# Nanobody design against an amidohydrolase-related protein from Phytohabitans flavus

A glutamate near the end of a helix, just before the chain turns into a glycine-proline loop, was the landmark of this site. It belonged to an amidohydrolase-related domain-containing protein from Phytohabitans flavus, on a surface that mixed acidic, basic and nonpolar side chains.

The target sequence, possibly one domain of the full protein: MFDLDCEYPNMAAAGALAARHPDLRIVLQHIGFPRRRDADYFAAWRTALTELGKHPNVFCKISGLAMTDPLFSRESLRPWAEHCLESFGPRRCVIGSNWPVDRLYSSYDSIMDCYRDYVSTLSEDEQRAVLSGNALDLYRIAP

The starting nanobody (VHH): QVQLQESGGGLVQAGGSLRLSCAASGNFDSYSSMGWYRQAPGKEREFVAAIFAGGYTHYADSVKGRFTISRDNAKNTVYLQMNSLKPEDTAVYYCASRFGYYWGQGTQVTVSS

Here is the predicted structure of the unmutated complex.
Amino acid sequence: MFDLDCEYPNMAAAGALAARHPDLRIVLQHIGFPRRRDADYFAAWRTALTELGKHPNVFCKISGLAMTDPLFSRESLRPWAEHCLESFGPRRCVIGSNWPVDRLYSSYDSIMDCYRDYVSTLSEDEQRAVLSGNALDLYRIAP
Amino acid sequence: QVQLQESGGGLVQAGGSLRLSCAASGNFDSYSSMGWYRQAPGKEREFVAAIFAGGYTHYADSVKGRFTISRDNAKNTVYLQMNSLKPEDTAVYYCASRFGYYWGQGTQVTVSS
């Protein structure tokens, strides 16, 4: 397993790496660590993320959503989390807690309520996968 | 404003096939998931199938192997190919987008025994 710290301009190169190593599980950290939240940045980020998410050995860690959004709300974070689900699907997204850093911007319980909301229309099995099961499987943690 | 318009419902004999279509119009985001739910009389609406922008598809257990979801991004249209239909598949089928944020009006599917 390989933790990938990669911003959107490098996601095409990350995709090429994933294709060369199909047996390697690659985990994109912090949704690709978006540096800005404006509409132009979001559009470029989601295009790159969609192409990266086509590689079956790449996983997306949904974490740190509030780090660069000091006015964040449930609705300002939603498009970012939803696009991770769109790009990777519910079997390749992992909810991660960047709790010490997330606590600087929000309470842990509050951010987890947002994550539960964003996945709430998925099937129960898919919700369990995104919220916990994918992490257990990916890190080989017994239930 | 996003509008979802279903078509292709009707009456079919058990074992038969139908193909549902749902066209999205208005301010539709082509990076949004599209999918299908259904509601039989006296029952709660239940998930049937979805297809995500990245190509991920998933199905309810009751339809796996019989139903296939696909989409045509140029037309903003999602399809549900329903094969080996059973009387238990009788329901109003609803198109949904963006994880159920948008809904269509529904199309009736009736499977006779």

All structures and binding effects described here were predicted by computer, and none was measured at the bench. In each round, a script made one or two replacements in the best design so far, called the reference. The first reference was the starting nanobody, which could not be placed reliably on the target.

## Round 1: Ala53 to Arg and Tyr101 to Phe

Changing the binder's Ala53 to Arg in CDR2 and Tyr101 to Phe in CDR3 was expected to hurt, and the pair was dropped. One replacement added a long, positive side chain and the other removed a hydroxyl. Neither design had a dependable pose, so contacts could not explain the decline.

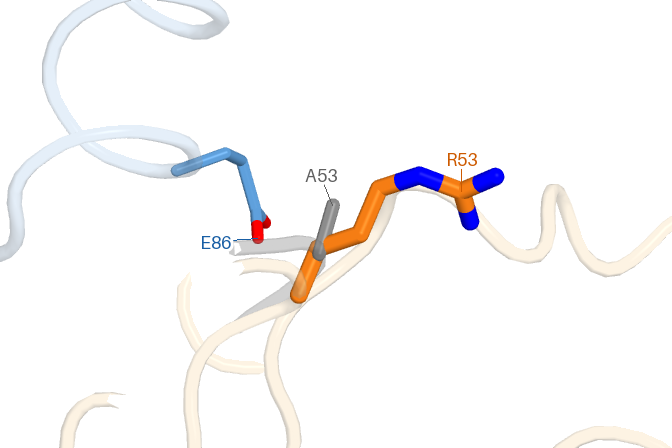
Ala53 to Arg is shown with target Glu86, with the old side chain in gray, the new one in orange and the target in blue. Dashes in these pictures mark polar contacts in a single prediction; only those that persist from model to model count as bonds in the text.

## Round 2: Tyr56 to Phe

Tyr56 to Phe, in CDR2, was inferior by the score, leaving the starting nanobody as the reference. The ring stayed and only its hydroxyl went, but with the placement still uncertain, no particular lost bond could be blamed.

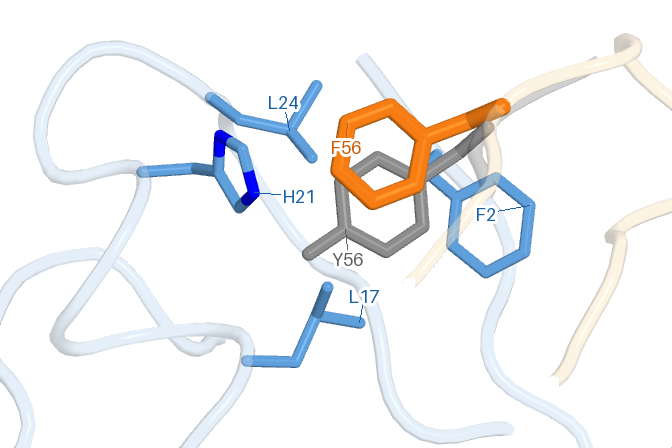
Tyr56 to Phe is shown with target Phe2, Leu17, His21 and Leu24, with the old binder superimposed on the new pose.

## Round 3: Ser32 to Tyr

In CDR1, Ser32 to Tyr made no appreciable difference and was not kept. This variant could be positioned on the target, but the tyrosine only grazed target Glu86, so its large ring apparently found little to do.

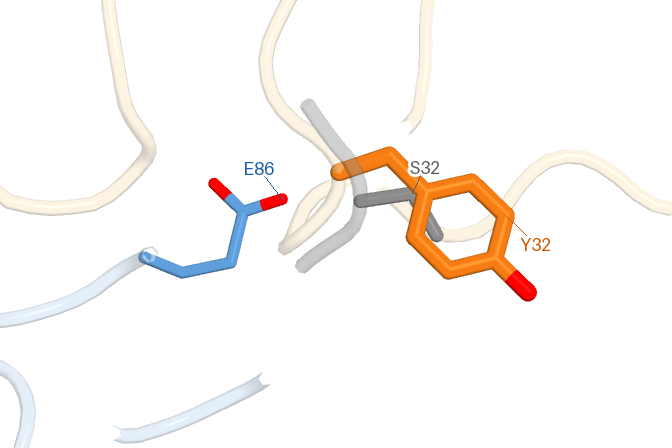
Ser32 to Tyr is shown with target Glu86.

## Round 4: Ser32 to Arg and Phe52 to Tyr

Together, Ser32 to Arg in CDR1 and Phe52 to Tyr in CDR2 were expected to help greatly. Both were carried forward into a new reference.

The binder now had a credible pose. Its Tyr52 lay against target Gly89 and Pro90 and hydrogen-bonded to target Glu126. Tyrosine suits such a spot, since glycine and proline offer a surface for a ring while a carboxylate accepts a hydrogen bond from the hydroxyl. Binder Arg32 only brushed target Glu86, despite their opposite charges. The contacts suggested that Tyr52 contributed more, but this round could not separate the two.

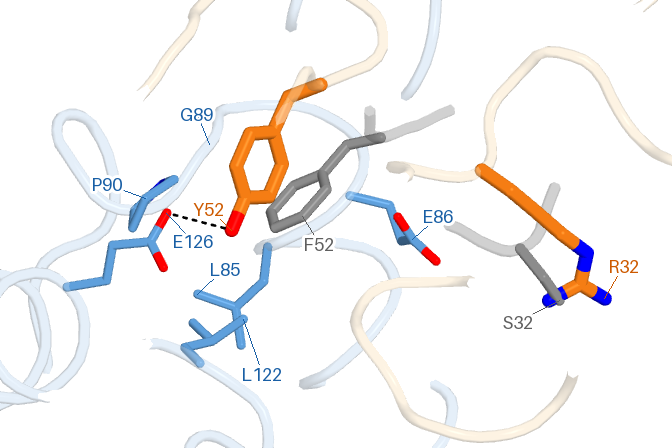
Phe52 to Tyr and Ser32 to Arg are shown with target Leu85, Glu86, Gly89, Pro90, Leu122 and Glu126.

## Round 5: Ser33 to Ile and Phe99 to Leu

The combination of Ser33 to Ile in CDR1 and Phe99 to Leu in CDR3 was far inferior by the score and was discarded.

In the reference, binder Ser33 made hydrogen bonds to target Glu86 through both backbone and side chain, while binder Phe99 nestled among target Glu82, Leu85, Glu86 and Leu122. The variant had no trustworthy pose. Isoleucine lacks serine's hydroxyl, and leucine offers less surface than a phenyl ring, so either replacement could have been responsible.

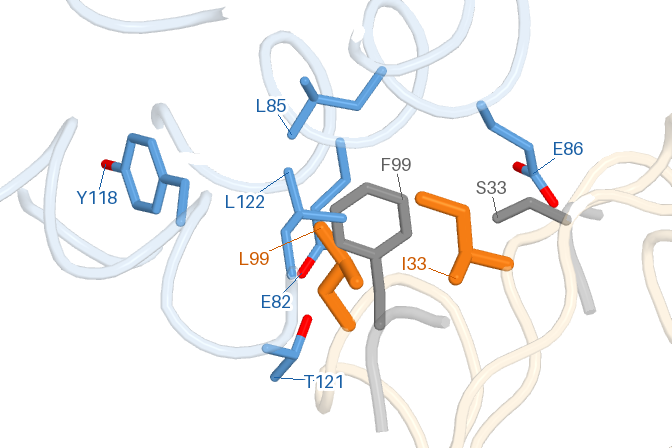
Phe99 to Leu and Ser33 to Ile are shown with target Glu82, Leu85, Glu86, Tyr118, Thr121 and Leu122.

## Round 6: Tyr31 to Ile

Tyr31 to Ile, in CDR1, was expected to hurt, so the tyrosine stayed. Its ring had rested against target Arg46, His83 and Glu86, whereas the shorter isoleucine found no lasting partner.

Elsewhere, binder His58 lost its hydrogen bond to target Ser123, and binder Tyr101 lost contact with target Glu82. Binder Arg32 also came close to target Arg46, bringing two positive charges together. These shifts suggested that the ring had helped set how the whole nanobody sat.

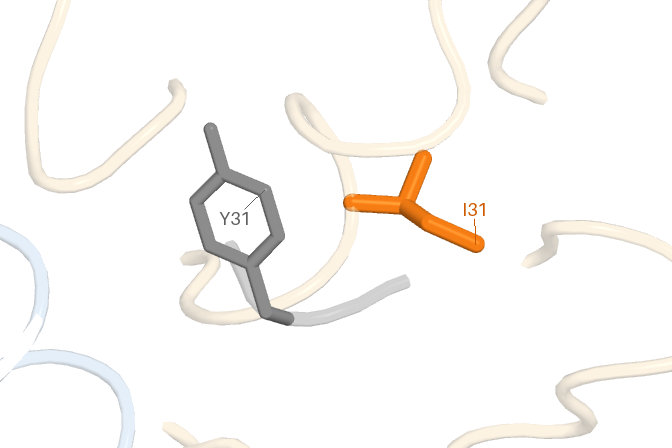
Tyr31 to Ile is shown with the old binder superimposed on the new pose and no target residue near enough to draw.

## Round 7: Ala53 to Leu and His58 to Asn

Two CDR2 replacements, Ala53 to Leu and His58 to Asn, left the design about level with the reference, and neither was adopted.

Where alanine had skimmed target Glu86, leucine pressed against it and made a backbone-to-backbone hydrogen bond. Binder His58 had bonded to target Ser123 and leaned on Glu126, while asparagine bonded to target Asp125 and Glu126 instead. Binder Asp29 gained a salt bridge to target Arg46, binder Tyr31 reached target Thr47 and Thr50, and binder Asp61 no longer sat near the like-charged target Asp125. The contacts did not explain why these apparent gains brought no net benefit.

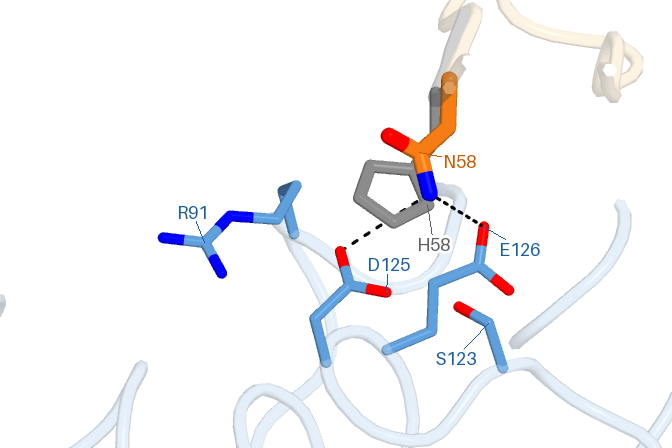
His58 to Asn is shown with target Arg91, Ser123, Asp125 and Glu126.

## Round 8: Tyr56 to Asp

With Tyr56 to Asp in CDR2, the design was superior by the score. It became the reference, now carrying Arg32, Tyr52 and Asp56.

The tyrosine had lain against target Pro90 and Arg91 and hydrogen-bonded to the latter. Aspartate traded these contacts for a salt bridge with target Arg92. Binder Tyr52 also gained packing against target Glu86, and binder Gly54 formed a backbone-to-backbone hydrogen bond with target Ser87, although binder Tyr101 lost its hold on target Glu82. A short acidic side chain probably suited this arginine-bearing loop and let CDR2 settle closer.

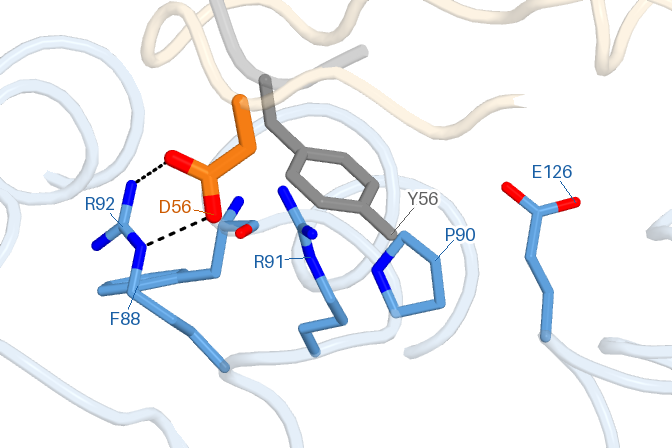
Tyr56 to Asp is shown with target Phe88, Pro90, Arg91, Arg92 and Glu126.

## Round 9: Tyr52 to Phe and Phe99 to Thr

Pairing Tyr52 to Phe in CDR2 with Phe99 to Thr in CDR3 was expected to hurt badly, and the reference stood.

The variant could no longer be placed with confidence. Binder position 52 had lost the hydroxyl suited to target Glu126, and position 99 had lost the ring that covered target Leu85 and Leu122. Both were plausible causes, and their shares remained unknown.

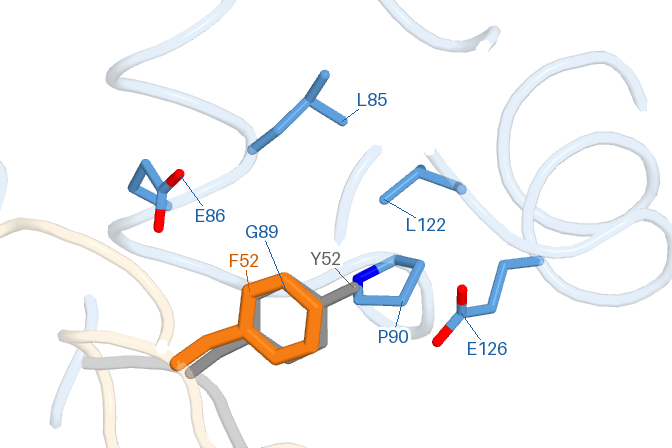
Tyr52 to Phe is shown with target Leu85, Glu86, Gly89, Pro90, Leu122 and Glu126.

## Round 10: Arg98 to Asn

A single CDR3 replacement, Arg98 to Asn, proved far inferior by the score and was rejected.

The arginine had made a backbone hydrogen bond to target Thr121, stretched along target Leu122 and formed a salt bridge with target Glu126. Asparagine kept only the backbone bond. The side chain's reach, its positive charge or both therefore seemed to matter a great deal.

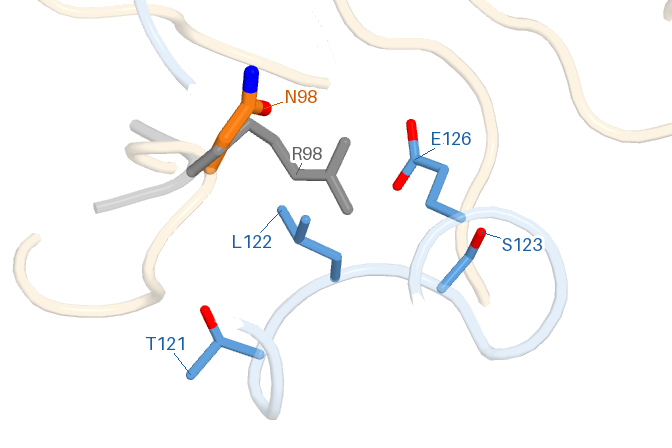
Arg98 to Asn is shown with target Thr121, Leu122, Ser123 and Glu126.

## Round 11: Tyr52 to Gly and Asp56 to Thr

Tyr52 to Gly and Asp56 to Thr, both in CDR2, were expected to hurt severely as a pair and were not retained.

No reliable pose remained. Glycine removed the whole side chain that had met target Glu86, Gly89, Pro90 and Glu126, and neutral threonine could not form a salt bridge with target Arg92. Either loss might have unsettled the loop.

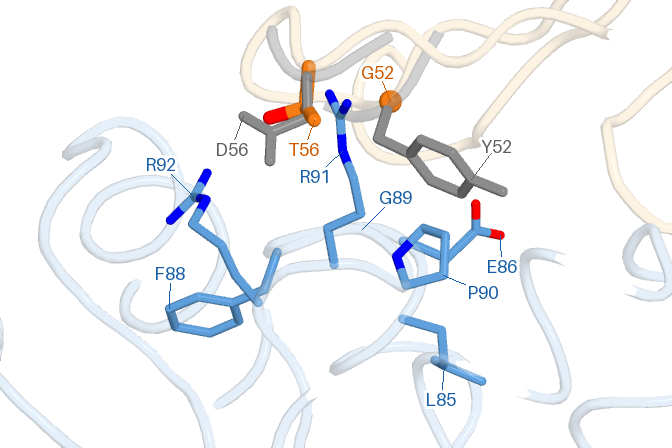
Tyr52 to Gly and Asp56 to Thr are shown with target residues including Glu86, Gly89, Pro90 and Arg92, with the variant superimposed on the earlier pose.

## Round 12: Thr57 to Gln and Tyr101 to His

The result of Thr57 to Gln in CDR2 plus Tyr101 to His in CDR3 was essentially a tie, so the reference was unchanged.

Neither residue at binder position 57 engaged the target consistently. Histidine gave up the contact that binder Tyr101 had made with target Thr121, which suggested that this contact was dispensable.

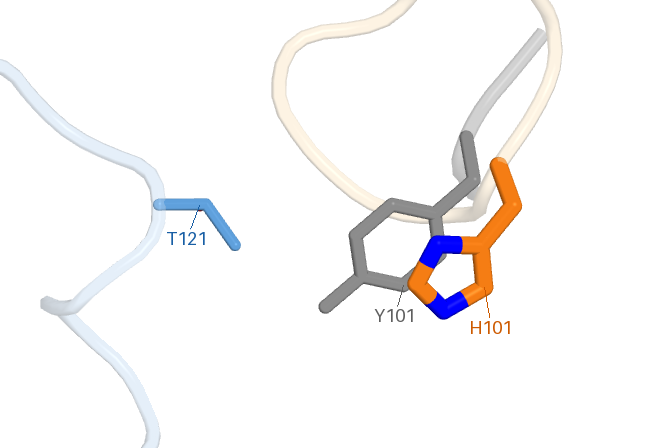
Tyr101 to His is shown with target Thr121.

## Round 13: Arg32 to Tyr and Arg98 to Asn

A variant with Arg32 to Tyr in CDR1 and Arg98 to Asn in CDR3 came out far inferior by the score and was set aside.

Its placement was uncertain. Binder Arg32 had hardly met target Glu86, whereas Arg98 had supplied the salt bridge to target Glu126. Since Arg98 to Asn alone had caused a large decline in round 10, it was probably enough to explain this one, though only the pair lost the pose.

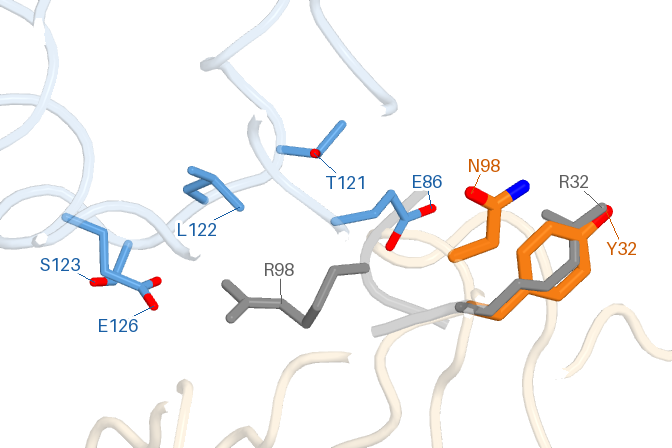
Arg98 to Asn and Arg32 to Tyr are shown with target Glu86, Thr121, Leu122, Ser123 and Glu126, with the variant superimposed on the earlier pose.

## Round 14: Gly54 to Ala and Asp56 to Gly

In CDR2, Gly54 to Ala together with Asp56 to Gly was expected to hurt greatly, and both were dropped.

Binder Ala54 only skimmed target Ser87 and Arg92, without glycine's backbone bond to Ser87. Binder Gly56 lost the salt bridge and found nothing in its place. Binder Tyr31 left target Arg46 and His83, and the packing of binder Tyr52 shifted from target Glu86 to Glu126. New hydrogen bonds from binder Tyr37 to the backbone of target Thr121, and from binder Tyr101 to target Arg78, did not compensate. The added methyl, the missing charge or both may have displaced CDR2.

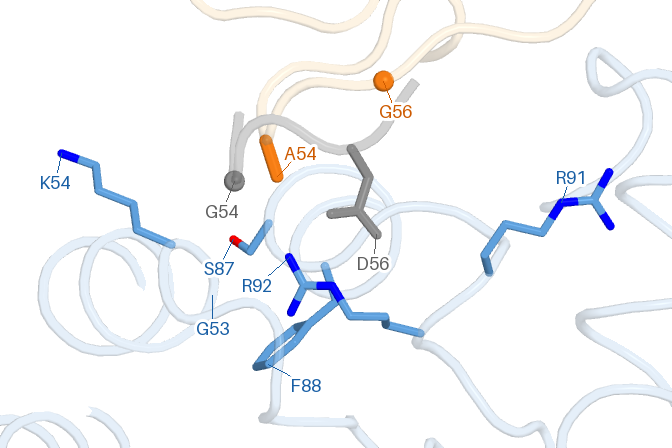
Gly54 to Ala and Asp56 to Gly are shown with target Gly53, Lys54, Ser87, Phe88, Arg91 and Arg92.

## Round 15: Tyr52 to Gln

On its own, Tyr52 to Gln in CDR2 was far inferior by the score, and tyrosine was retained.

The binder lost its well-defined pose. Glutamine can donate a hydrogen bond, but it is flexible and has no ring to lay against target Glu86, Gly89 and Pro90. Polarity alone thus appeared insufficient at this position.

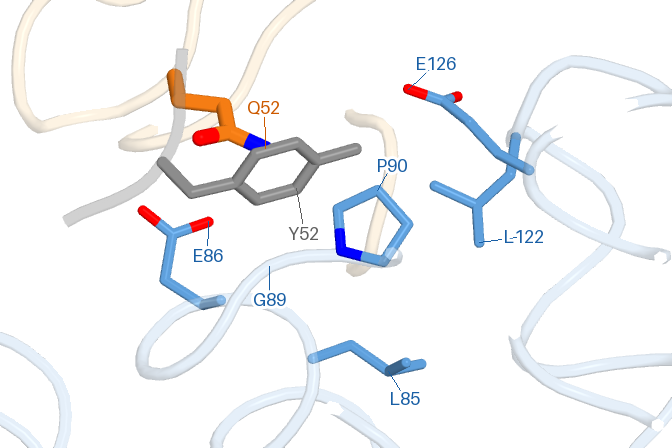
Tyr52 to Gln is shown with target Leu85, Glu86, Gly89, Pro90, Leu122 and Glu126.

## The resulting design

The best design overall came from round 8 and carried Ser32 to Arg, Phe52 to Tyr and Tyr56 to Asp. It was far superior to the start by the score, and its interface was predicted with confidence.

Its sequence: QVQLQESGGGLVQAGGSLRLSCAASGNFDSYRSMGWYRQAPGKEREFVAAIYAGGDTHYADSVKGRFTISRDNAKNTVYLQMNSLKPEDTAVYYCASRFGYYWGQGTQVTVSS

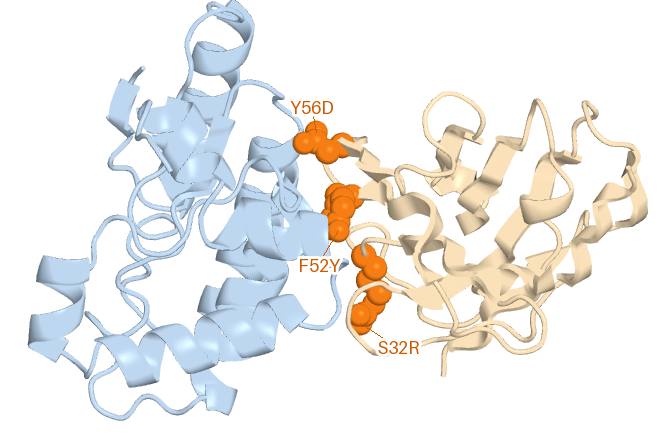
The whole final complex is shown with the target in pale blue, the binder in pale orange and the side chains changed from the start as orange spheres.

## What this target wanted from a binder

The predictions favored two binder side chains converging on target Glu126: a tyrosine at 52, whose ring also covered target Gly89 and Pro90, and a long, positive arginine at 98, which ran along target Leu122. They also favored a short acid at binder position 56, facing target Arg92, and a tyrosine at 31 against target Arg46 and His83. Single replacements supported each of these choices.

Support was less direct for binder Ser33 bonding to target Glu86, binder Gly54 against the backbone of target Ser87, and binder Phe99 over target Leu85 and Leu122, because these were changed only in pairs. Arg32 was never shown to help by itself, and binder positions 53, 57, 58 and 101 tolerated some change.

The predictions argued against giving up the binder's rings at 31 and 52 or shortening and neutralizing Arg98. More tentatively, they argued against shrinking Phe99, removing the charge from Asp56, or adding bulk at Ser33 and Gly54, where small residues met the target's helix.